Engineer: The target is a Holliday junction resolvase, an enzyme that cuts four-way DNA junctions. The site is a largely hydrophobic surface formed by a strand and nearby helices.

Target sequence: MEHDRTPQRTIMSTQQARNRRAGAEWETRLLHQLRDTGYDIERLHLNGKEDEGDLILTTGHKTYVIEAKAGQAHLAEFVKQASREARNYETHRNRENNSTIGLVVMKQRNKPWSEAYVVSTLNELLPHL

Starting minibinder: MSPLEAAVLEALAAVDRGLEPFSAKLGVYVDDDDDSIYVVFTLAGPHVGSPEGARPIKDPAKRERLKRKLERALELVREAEA

Structure prediction before any mutation:
Amino acid sequence: MEHDRTPQRTIMSTQQARNRRAGAEWETRLLHQLRDTGYDIERLHLNGKEDEGDLILTTGHKTYVIEAKAGQAHLAEFVKQASREARNYETHRNRENNSTIGLVVMKQRNKPWSEAYVVSTLNELLPHL
Amino acid sequence: MSPLEAAVLEALAAVDRGLEPFSAKLGVYVDDDDDSIYVVFTLAGPHVGSPEGARPIKDPAKRERLKRKLERALELVREAEA
């Protein structure tokens, strides 16, 4: 994802550039593959300051905010991020608290996209059991 | 029994045998250094590949802490599904 039309002299390591490209690639692949499977999935656009996650998936009466991750796993950080983004989505759109489920979808190296791990927490899921 | 309750019971059984918890079909995972109870599955379905080889829990105090977390998880799941 390229943010800035005005160049900054920020020297990003080759590994950081590869990691950023891998993340953007995973997000796009995930969007296209889920859409091709028949899911109602859309890219979330930043509206300034408060992040709502990468993708929104709607299935029947359930809504999922997806944080797409490629690279090293940081589960505690990632699930907290996904949960916050789900709450931001709810707030921005005047939805009921906990009406949206935050999910982390983690790419697995050398595996089909459909074998990606979906990670949540019990606390995030409990209102929906 | 729901798949989630079954996953918690499998994790408890592993801890009772002194092994790190993880369910092969629907992963319930707890860690000693945070309070989250993770639920893991795949986009293809609730089946998660088993971790290769269960690892022993070397610290008895850690074993007890993980057991308590999973017992709490079981209570929460049963209440939510009652």

How do they meet?

Analyst: Every structure and outcome here is a prediction, with nothing measured. Binder residues 37 to 44, its second strand and the adjoining loops, form backbone hydrogen bonds along target residues 114 to 122. From the binder's helices, L4, L76, V77 and A80 cover target L122, L126 and L129.

Engineer: We compare each variant with the incumbent, the best design so far. What does A24G+L76E do?

Analyst: The modelled interface is about as good, so the start stays. Loop position 24 has no steady target contact either way. E76 keeps target L126 but loses L122, suggesting that this contact is dispensable, though contacts also shift elsewhere.

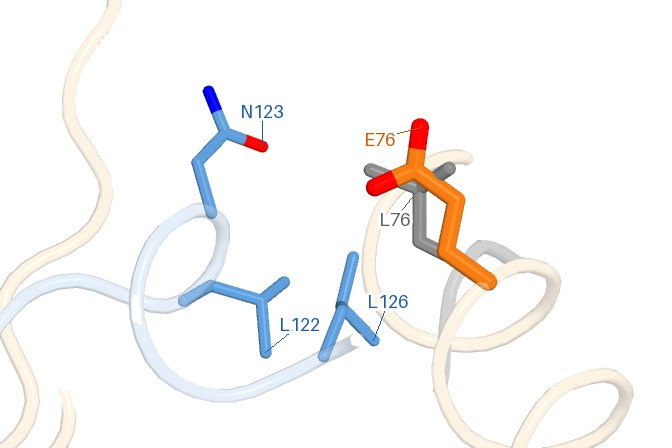
L76E beside target L122, N123 and L126, with the old side chain gray, the new one orange and target residues blue. These views use one predicted model apiece and draw its polar contacts as dashes; only those that persist from model to model count as bonds in the text.

Engineer: And L43A+A73G?

Analyst: The modelled interface deteriorates sharply. Binder L43 nestles among target V105, W113, S114, A116 and V118, with backbone bonds to S114 and A116. Alanine merely grazes S114. That loss is the likely cause, although glycine at 73 may also loosen the binder's second helix.

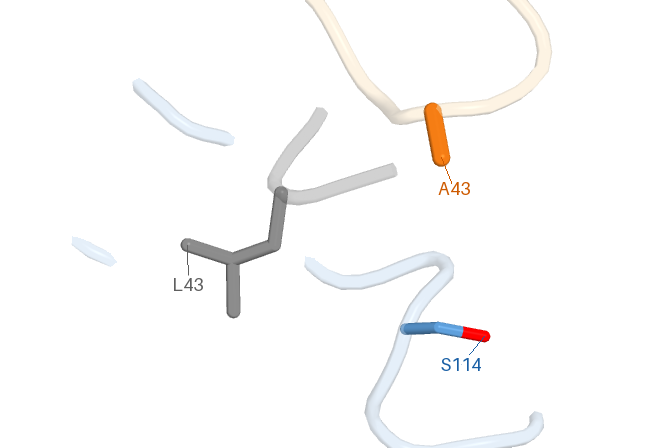
L43A near target S114, with the old binder laid onto the new pose.

Engineer: What about I37L+E81Q?

Analyst: It is less likely to bind, by the model. Loop residue 37 keeps its backbone bond and packing with target L122, while helix residue 81 loses a faint touch on target L129. Such small contact changes do not clearly explain the decline.

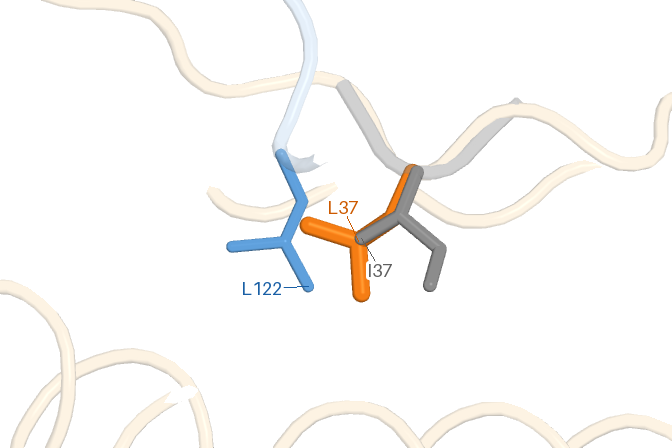
I37L beside target L122.

Engineer: How does V77F+E81K fare?

Analyst: The calculation disfavors it. F77 reaches target L126 and L129 as well as L122, but binder L76 loses L122 and binder A80 loses L129. K81 makes no lasting contact. The ring may be displacing its helix neighbors.

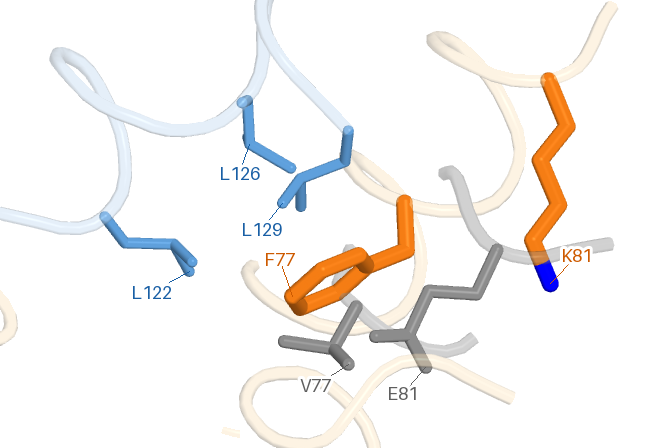
V77F+E81K with target L122, L126 and L129.

Engineer: L4Q+Y38F?

Analyst: This is strongly disfavored by the calculation, which cannot place the binder reliably. Glutamine puts a polar group where leucine met target L129. Phenylalanine lacks the hydroxyl of binder Y38, the likely partner in its hydrogen bond to the backbone of target A76. Either edit could be responsible.

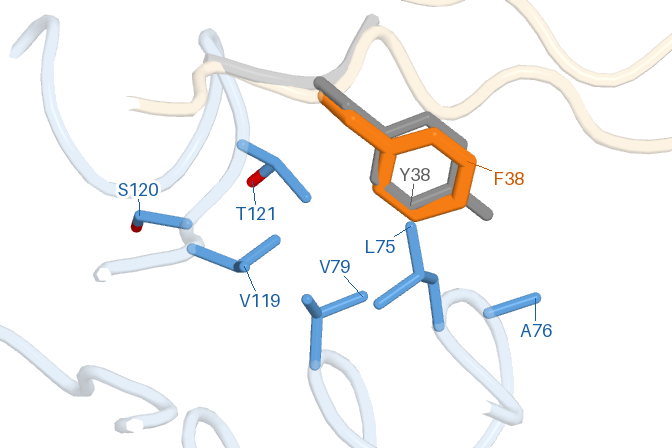
Y38F among target L75, A76, V79 and V119 to T121.

Engineer: What happens with I37R+L43K?

Analyst: Binding is far less likely, by the model, and the binder's position is uncertain. The hydrophobic residues at both ends of its pairing strand become charged. Burying those charges against target L122 and the pocket around target W113 is probably costly.

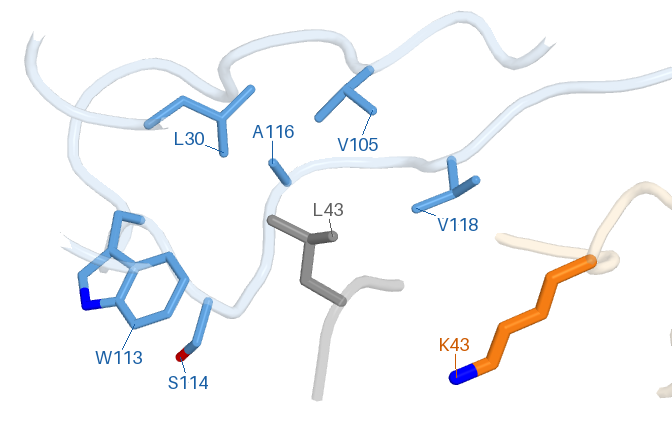
L43K laid onto the earlier design's pose, near target L30, V105, W113 and V118.

Engineer: And V39D+L43Y?

Analyst: The calculation heavily disfavors it and finds no dependable arrangement. Aspartate brings charge to a strand position that rested against target L125, and tyrosine may be too large for the leucine's pocket. Their effects cannot be separated.

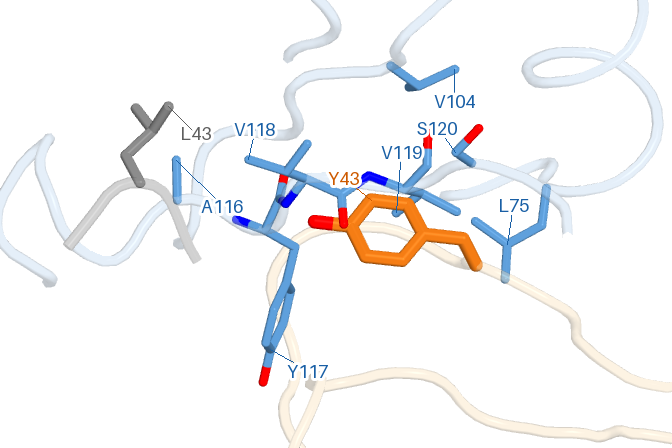
L43Y laid onto the earlier design's pose, with target A116 to S120.

Engineer: What does I37N+L76E give?

Analyst: A variant much less likely to bind, by the model, with no trustworthy placement. L76E is tolerated alongside A24G, so suspicion falls on the polar asparagine, or on stripping two hydrophobic partners from target L122 at once.

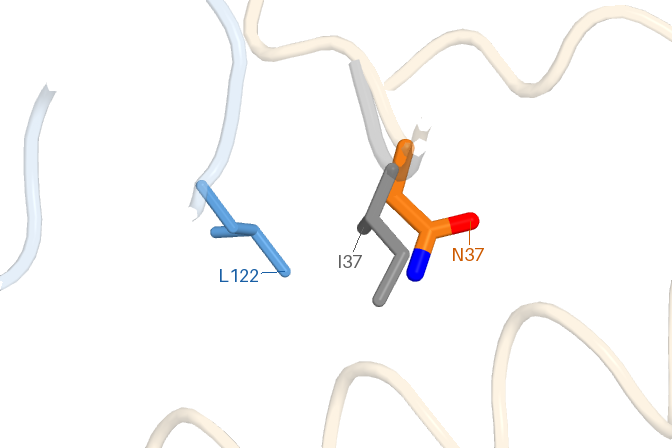
I37N beside target L122.

Engineer: How about G49E+K67R?

Analyst: The modelled interface improves, and both edits enter the incumbent. Loop residue E49 brushes target Y117, where glycine had no steady contact, and binder H47 now rests against that ring. Helix position 67 stays off the target. The loop may be better seated, but the H47 contact also appears in variants that bring no gain, so it is an incomplete explanation.

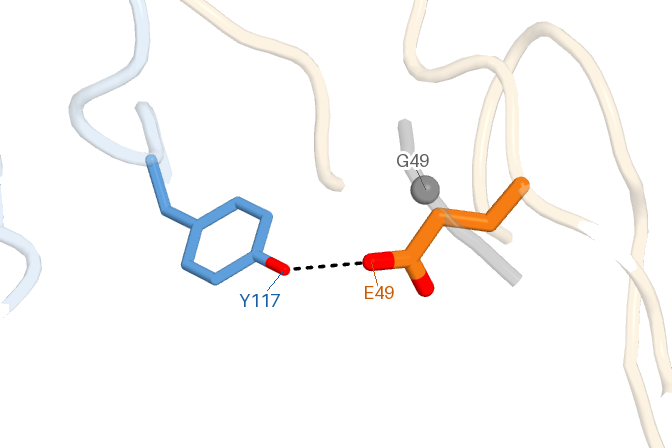
G49E near target Y117.

Engineer: I37F+A44V?

Analyst: By the model, binding becomes much less likely, with no reliable binding geometry. Both edits add bulk at loop residues whose backbones bond to the target, 37 to L122 and 44 to S114. The ring or the branched valine may disturb that pairing.

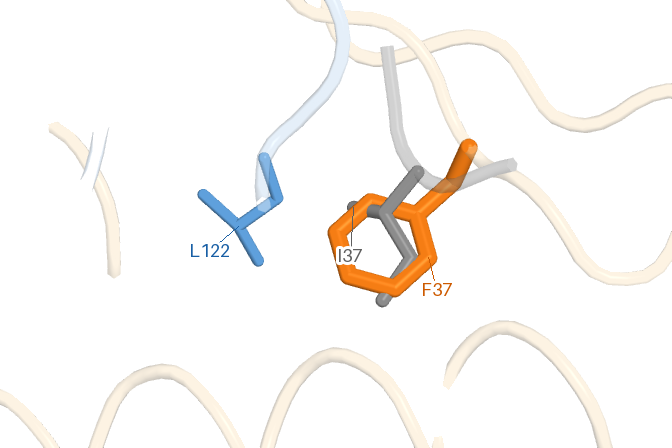
I37F beside target L122.

Engineer: What comes of D34E+I37W?

Analyst: It is strongly disfavored by the calculation, and the docking is uncertain. Binder D34, in a loop, only skims target A76, and glutamate keeps its charge. Fitting tryptophan against target L122 therefore seems the likelier problem.

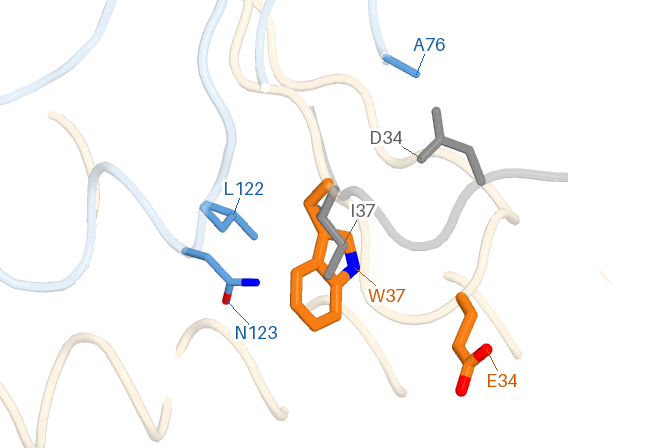
D34E+I37W with target A76, L122 and N123.

Engineer: And K25P+H47R?

Analyst: The calculation favors it, making it the incumbent. R47 gives up the histidine's contact with target Y117, and binder V48 takes over. Position 25 stays away from the target, though proline could stiffen its loop. Either effect might help, and neither edit is tested alone.

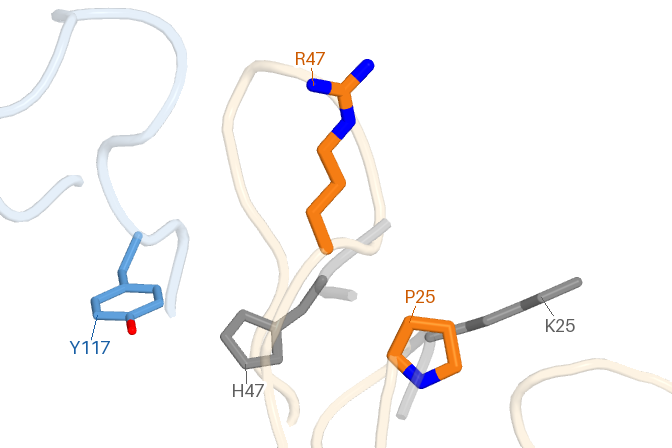
K25P+H47R with target Y117.

Engineer: How does L19Y+A44R compare?

Analyst: The modelled interface deteriorates greatly. R44 keeps the backbone bond and packing with target S114 and adds a salt bridge to target E115. Loop position 19 has no steady target contact before or after. The contacts leave this result unexplained.

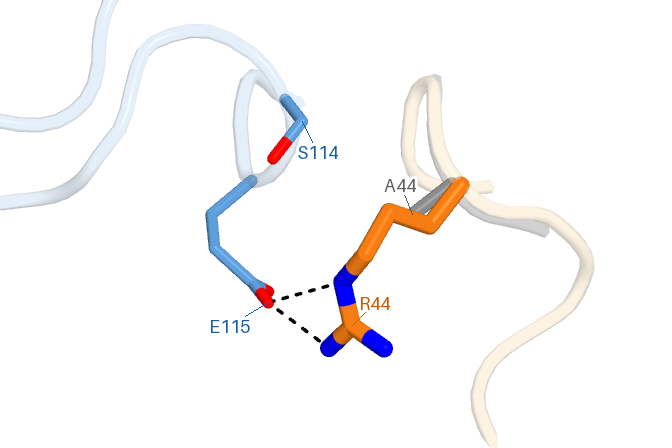
A44R beside target S114 and E115.

Engineer: And A44R+L76E?

Analyst: The calculation has no real preference, so the incumbent stands. R44 again pairs with target E115, and E76 again lets go of target L122. Arginine can thus be tolerated, which points toward L19Y in the previous variant, perhaps through the binder's fold. The salt bridge brings no evident gain.

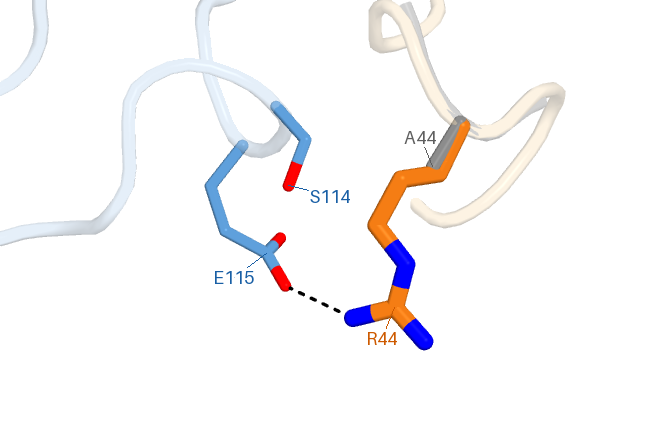
A44R with target S114 and E115.

Engineer: What about Y38V+A73W?

Analyst: It is far less likely to bind, by the model. Valine loses the tyrosine's packing against target L75 and V79 and its bond to A76, only grazing target V119 to T121. W73 now leans on target L122 and N123, and binder D34 forms a salt bridge with target K80, but these apparently cannot compensate.

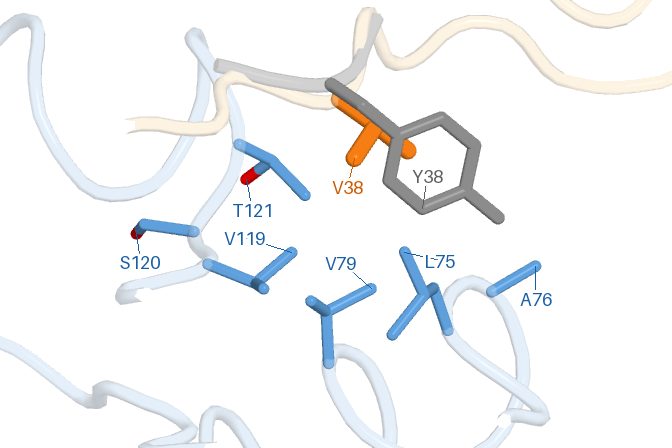
Y38V among target L75, A76, V79 and V119 to T121.

Engineer: Y38S+A44G?

Analyst: The modelled interface deteriorates. Serine likewise falls short of the target helix bearing L75 and V79. G44 keeps its backbone bond to target S114 but loses the packing. Both losses may contribute.

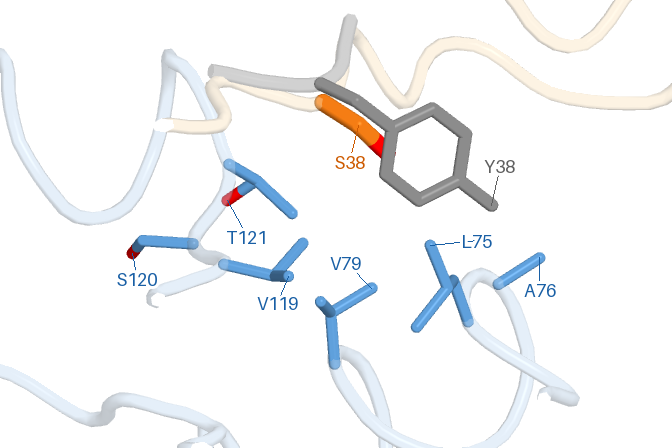
Y38S among target L75, A76, V79 and V119 to T121.

Engineer: Which design comes out best overall?

Analyst: The one carrying K25P+H47R+G49E+K67R. Its interface is confidently predicted, and it is far more likely to bind than the start, by the model.

Final sequence: MSPLEAAVLEALAAVDRGLEPFSAPLGVYVDDDDDSIYVVFTLAGPRVESPEGARPIKDPAKRERLRRKLERALELVREAEA

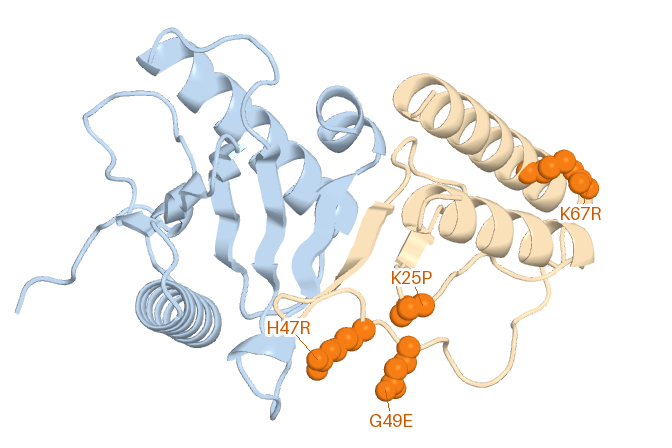
The whole final complex, with the target pale blue, the binder pale orange and side chains that differ from the start as orange spheres.

Engineer: So what does this target want from a binder?

Analyst: The predictions favor backbone pairing along target residues 114 to 122, with hydrophobic V39, V40 and F41 in the binder's strand. Around them, they favor isoleucine at 37 against target L122, tyrosine at 38 reaching target L75, A76 and V79, and leucine at 43 in the pocket by target W113. Every variant replacing one of those three is disfavored, though each carries a second edit.

Binder L4, V77 and A80 supply aliphatic cover for the target's leucines, while positions 44 and 76 can tolerate arginine and glutamate, respectively. The predictions argue against charge or aromatic bulk at 37 and 43, and against shrinking 38 or 43. The computed gains come with edits outside this core, alongside loop packing against target Y117.